# Reshaping a nanobody against a DUF1858 protein

A phenylalanine juts from the last helix of a DUF1858 domain-containing protein from *Zhenpiania hominis*, at a largely helical site that also offers glutamates and lysines. This protein was the target, and the binder was a nanobody.

Target sequence: MKKITREMLVCDILDINPQLEEIFIAHGMNCMGCPGSNAETLADAAEGHDVDLKKLLEDLNKANEFQA

Starting nanobody: EVQLLESGGGLVQAGDSLRLSCAASGRGFIILIMGWFRQAPGKEREFVAAIAWGRGRTYYADSVKGRFTISRDNAKNTVYLQMNSLKPEDTAIYYCAAVVLLLGEDGDDNEVEVYWGQGTQVTVSS

This is the structural model for those sequences.
């Protein structure tokens, strides 16, 4: 499966694997669904929430083993 | 450290039902997601079903929708898979899996990890 990268849009990540919402919530990044206006990259979302991007990427890629 | 212990596998006839259980044990973790995968001989492991622990949202592979139901008991850290209308093609080793948040000291330096059970055999004869 495709590795999650800092340049991917958050909504695209969640379209691929909706279960990853649980990882975003664990980092305090609530409301990460795909509304029509939520078109920011993972890097931008992490910066906007003051979240460690390296840690978030690591956790997302670990959890992405749990793919539908 | 987290340990997953599956139970409930066995040999059944096509059309029968079977319920799998998987209990998570250990200290210092929060379950984020639990679910089931399966692997038939000569095939790749495939996703079966999962449940988001806090909110209870469920996910199913297309091949099992309408026949399998995933549920949880938060108090027991246990996930269940109710398998109805079993077919010979459901024959596989079923693996419990969990995405957990390992809690650091005082809740700092938490880490996401994925744990797998050792599997339980389900055999469906025609």

Every structure and effect on binding described here came from computation, not measurement. Numbering runs sequentially along each chain, without an antibody scheme.

Initially, binder Ile33, Phe37, Ala50, Ala97 and Val99 surrounded the target's Phe66. The binder's CDR2 loop faced target Pro18, Gln19, Glu21 and Glu22, while CDR3 reached target Lys55, Asp59 and Lys62. Each candidate was made from, and compared with, the best design so far, called the current lead.

## Glutamate 111 to valine, valine 114 to isoleucine

Introducing these CDR3 mutations increased the binder's predicted affinity. Position 111 gave up a salt bridge to target Lys62, while the longer Ile114 packed against target Glu65 and Phe66, which valine had scarcely reached. Better nonpolar packing may have outweighed the lost charge pair. This candidate became the current lead.

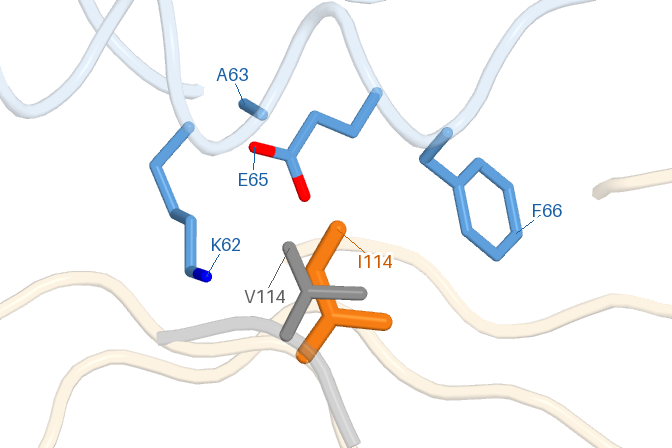
Valine 114 to isoleucine beside target Lys62, Glu65 and Phe66, with the old side chain gray, the new one orange and the target blue. Here and below, any dashes link polar atoms that lie close in one sampled model; the text counts only contacts that most of the models share.

## Glycine 35 to tryptophan, tyrosine 59 to methionine

This form of the binder was predicted to grip the target far less tightly. Trp35 in CDR1 reached target Phe66, but binder Ile33, Ala50 and Ala97 all lost it, suggesting that the bulky ring crowded an existing pocket. Met59 in CDR2 kept target Gln19 but lost Pro18.

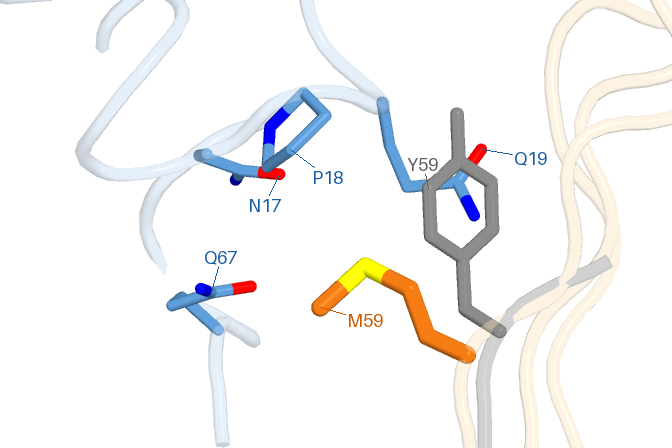
Tyrosine 59 to methionine near target Pro18 and Gln19.

## Glycine 28 to threonine, glycine 54 to serine, valine 111 to proline, isoleucine 114 to valine

Following these mutations, predicted binding was about as strong as before. Ser54 in CDR2 gained hydrogen bonds to target Glu22, while Val114 lost target Glu65 and Phe66, so gain and loss may have cancelled. Thr28 and Pro111 made little or no contact. The current lead stayed.

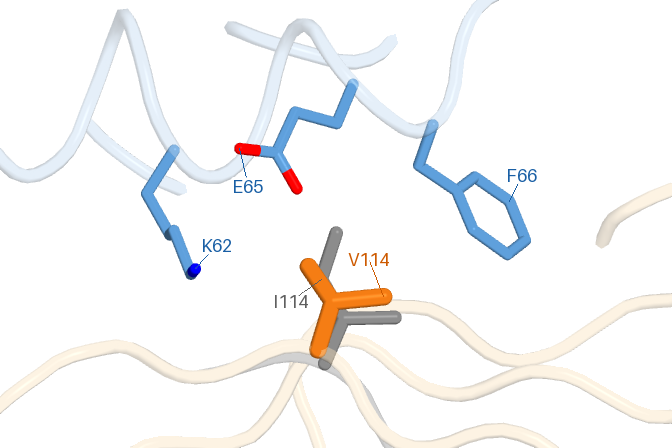
Isoleucine 114 to valine near target Lys62, Glu65 and Phe66.

## Arginine 55 to lysine

Introducing lysine into CDR2 left predicted affinity essentially unchanged, and it was not kept. Arginine had formed a salt bridge with target Glu21 and lain against Ile25, whereas lysine only grazed Glu21. Those contacts apparently contributed little.

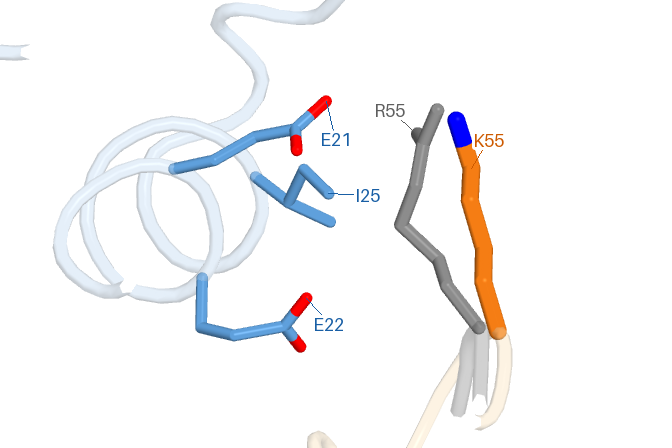
Arginine 55 to lysine near target Glu21, Glu22 and Ile25.

## Glycine 54 to serine

The Ser54 form gripped the target more tightly in the prediction. Glycine had made no lasting contact, but serine hydrogen-bonded to target Glu22 through both backbone and side chain. A small hydroxyl suits a carboxylate, which probably explains the gain despite some lost packing elsewhere. This became the current lead.

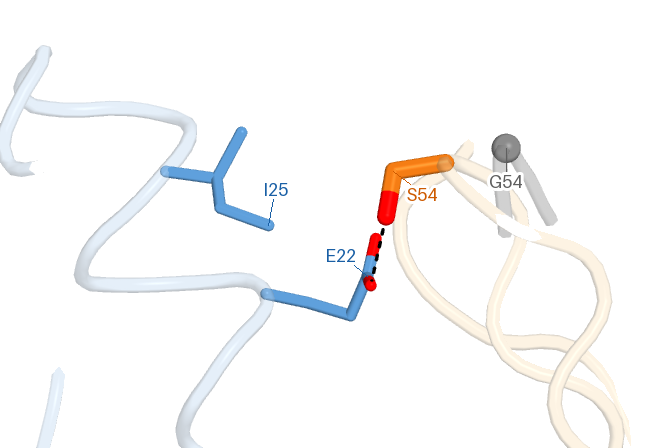
Glycine 54 to serine beside target Glu22 and Ile25.

## Glycine 35 to tyrosine, serine 54 to methionine, arginine 55 to histidine, tyrosine 59 to phenylalanine

Following these mutations, the binder was predicted to bind much more weakly. Tyr35 contacted target Gln19 and Phe66, but binder Ile33 and Ala50 lost Phe66. Met54 forfeited the hydrogen bonds to target Glu22. His55 rested on target Ile25, and Phe59 preserved tyrosine's packing, leaving positions 35 and 54 the likelier causes.

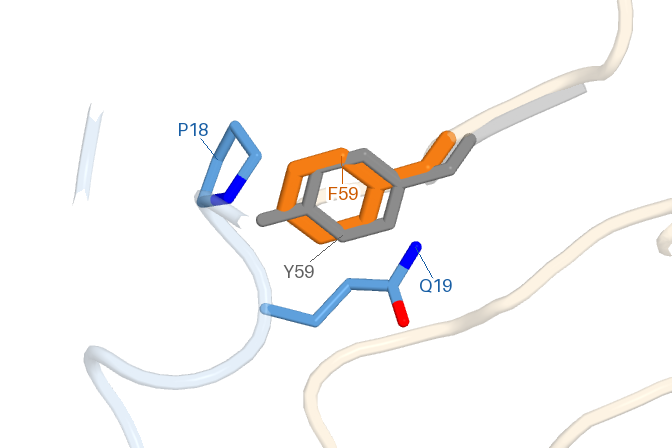
Tyrosine 59 to phenylalanine beside target Pro18 and Gln19.

## Isoleucine 33 to valine, tyrosine 59 to phenylalanine, valine 112 to proline, isoleucine 114 to leucine

Introducing this set sharply decreased predicted affinity, and the binder could not be placed reliably. Ile33 and Ile114 had both touched target Phe66, and Val112 had lain against target Ile23, Asp59 and Lys62. Reshaping all three may have spoiled the fit, but no contacts were available to confirm this.

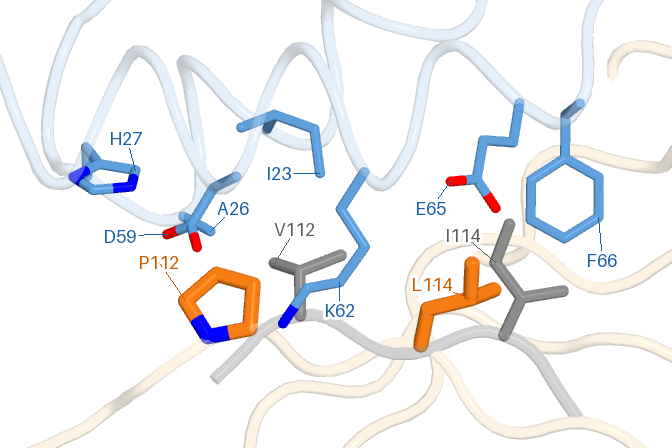
Valine 112 to proline and isoleucine 114 to leucine near target Ile23, Asp59, Lys62 and Phe66.

## Glycine 35 to glutamate, arginine 55 to lysine, tyrosine 59 to glycine, isoleucine 114 to phenylalanine

This form was expected to hold the target far less tightly. Glu35 put a charge against target Phe66, which binder Ile33, Ala50 and Ala97 again lost. Gly59 shed tyrosine's packing, Phe114 traded target Glu65 for Ala63, and Lys55 met target Glu21 and Glu22. Disruption around the target's ring plausibly contributed.

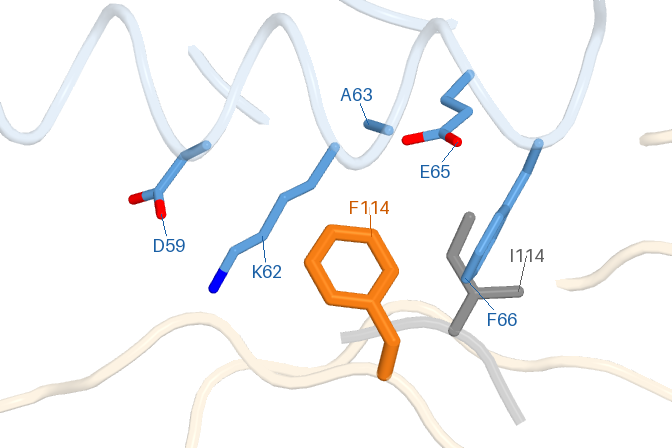
Isoleucine 114 to phenylalanine near target Lys62, Ala63, Glu65 and Phe66.

## Glutamate 113 to aspartate

Following this CDR3 mutation, modelled binding was about as strong as before. The shorter acid kept the salt bridge to target Lys62, so either length seemed adequate. The current lead was retained.

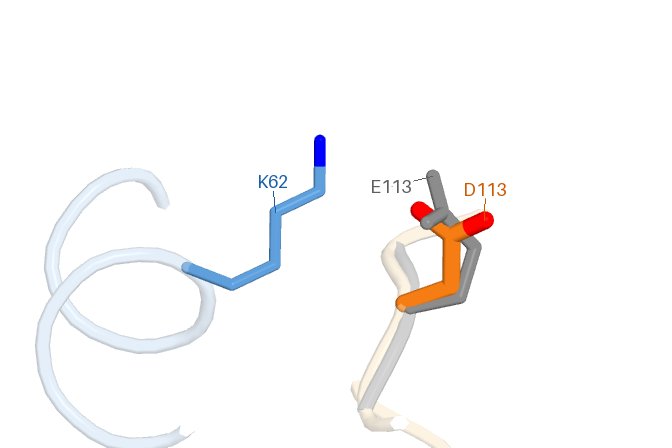
Glutamate 113 to aspartate beside target Lys62.

## Leucine 32 to isoleucine

Introducing isoleucine into CDR1 decreased predicted affinity. It packed against target Glu22 and Ile23, which leucine had only brushed, but binder Ser54 lost both hydrogen bonds to Glu22. The new packing apparently displaced something more valuable.

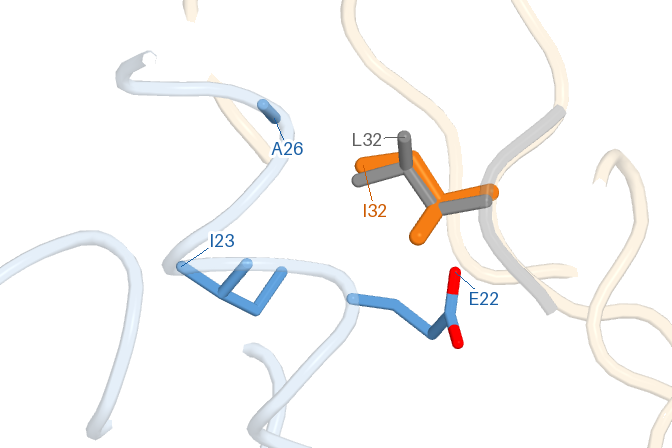
Leucine 32 to isoleucine near target Glu22, Ile23 and Ala26.

## Glycine 28 to threonine, valine 111 to alanine

This form was computed to grip about as tightly and was not carried forward. Position 28 in CDR1 still made no steady contact, and Ala111, like valine, merely skimmed target Lys55. Both seemed peripheral.

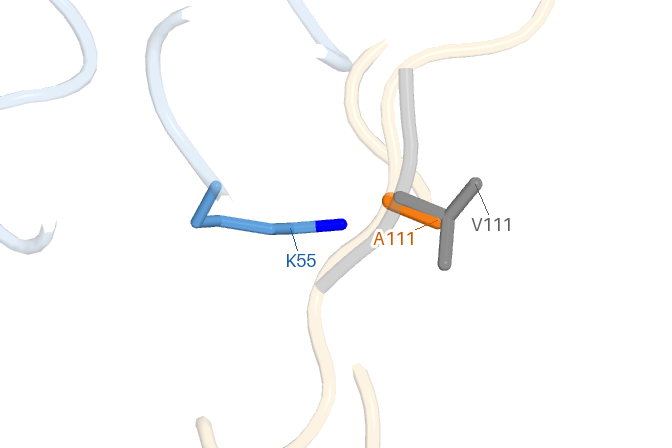
Valine 111 to alanine near target Lys55.

## Serine 54 to glutamate, arginine 55 to tryptophan, tyrosine 59 to threonine, valine 112 to arginine

Following these mutations, predicted binding was far weaker, with no trustworthy arrangement of the complex. Glu54 may have repelled target Glu22, serine's former partner, and Arg112 may have fitted poorly beside target Ile23 and Lys62. Neither idea could be checked or separated from the other mutations.

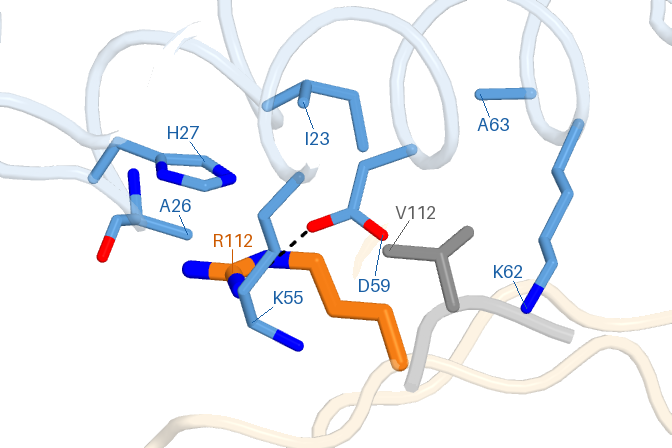
Valine 112 to arginine near target Ile23, Asp59 and Lys62.

## Alanine 52 to arginine

Introducing arginine at this CDR2 position lowered predicted affinity. Alanine had simply rested on target Glu22; arginine added a salt bridge to target Glu21 and a hydrogen bond to the Pro18 backbone. However, binder Ser54 lost its bonds to Glu22, suggesting that the long side chain disturbed the loop's seating.

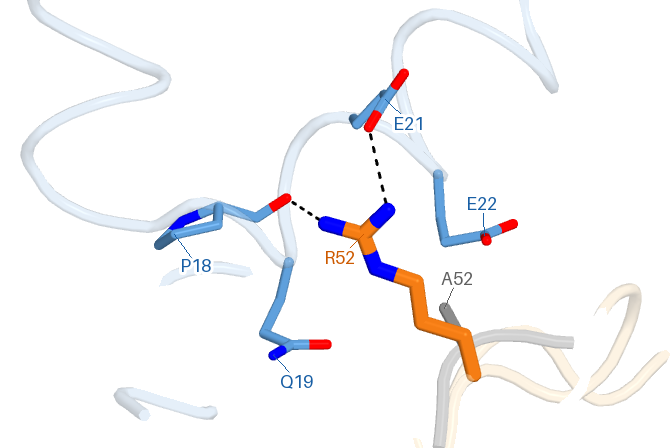
Alanine 52 to arginine near target Pro18, Glu21 and Glu22.

## Isoleucine 33 to tyrosine, serine 54 to methionine

This form gripped less tightly in the model. Tyr33 kept isoleucine's packing partners and added a hydrogen bond to the backbone of target Ala63. Met54 lost contact with the target, making the missing Glu22 hydrogen bonds a plausible, though not isolated, cause.

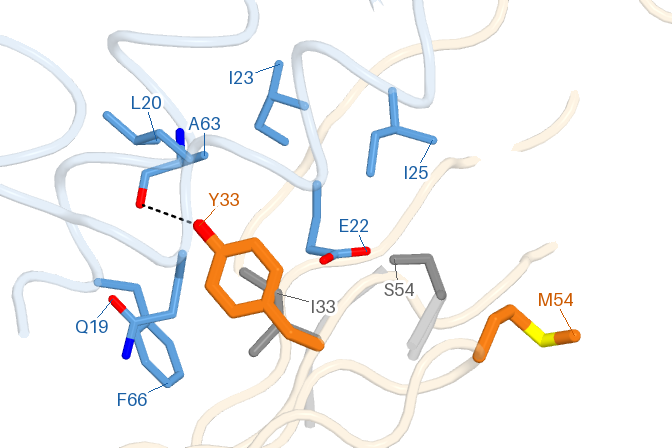
Isoleucine 33 to tyrosine and serine 54 to methionine near target Gln19, Glu22, Ala63 and Phe66.

## Glycine 28 to serine, alanine 50 to proline, alanine 52 to glycine, glutamate 113 to aspartate

Following these mutations, the binder was predicted to bind more strongly. Pro50 packed on target Gln19 instead of Phe66, and Gly52 made a backbone hydrogen bond to Gln19. Binder Trp53 and Arg55 gained backbone bonds to target Glu22, although Ser54 lost its side-chain bond and Tyr59 its packing.

Ser28 made no steady contact and Asp113 had been neutral alone, so the gain probably came from CDR2 settling closer to the target. All four mutations entered the current lead.

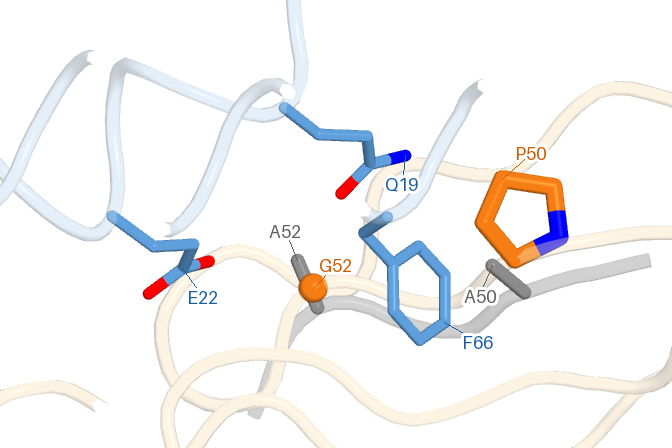
Alanine 50 to proline and alanine 52 to glycine near target Gln19, Glu22 and Phe66.

## Glycine 35 to aspartate, valine 99 to isoleucine, valine 111 to serine, valine 112 to tryptophan

Introducing this combination greatly decreased predicted affinity. Asp35 hydrogen-bonded to target Gln67, but binder Ile33 again lost target Phe66. In CDR3, Ile99 kept valine's contacts, Ser111 made no steady ones, and Trp112 stayed against target Asp59 while binder Asn110 lost its backbone bond to target Lys55. Crowding at 35 or 112 could have been responsible.

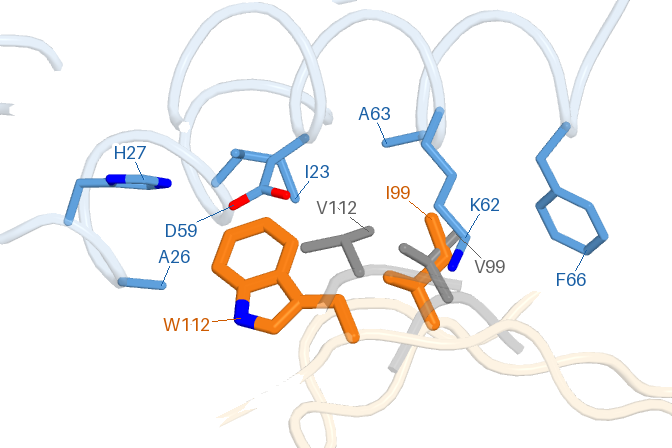
Valine 112 to tryptophan and valine 99 to isoleucine near target Asp59, Lys62, Ala63 and Phe66.

## What the predictions favored

The best design carried Ser28, Pro50, Gly52, Ser54, Val111, Asp113 and Ile114. It was predicted to bind far more strongly than the starting nanobody, through a confidently modelled interface.

Final nanobody: EVQLLESGGGLVQAGDSLRLSCAASGRSFIILIMGWFRQAPGKEREFVAPIGWSRGRTYYADSVKGRFTISRDNAKNTVYLQMNSLKPEDTAIYYCAAVVLLLGEDGDDNVVDIYWGQGTQVTVSS

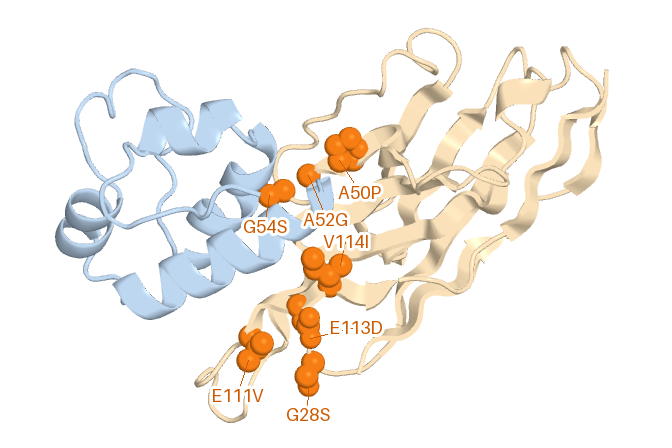
The final complex, with the target pale blue, the binder pale orange and side chains that differ from the start as orange spheres.

Around target Phe66, the predictions favored a nonpolar pocket of binder Ile33, Phe37, Phe47, Ala97, Val99 and Ile114, with glycine at 35. Every candidate replacing that glycine fared far worse, though each carried other mutations too.

At target Gln19 and Glu22, they favored compact residues at binder positions 50, 52 and 54, with CDR2 forming backbone hydrogen bonds. At target Asp59 and Lys62, they favored keeping binder Val112 and an acid of either length at 113. Binder positions 28 and 111 tolerated several small residues.

The mutations to avoid were those that filled position 35, put long side chains at 52 or 54, or added a contact at the cost of CDR2's hydrogen bonds to target Glu22.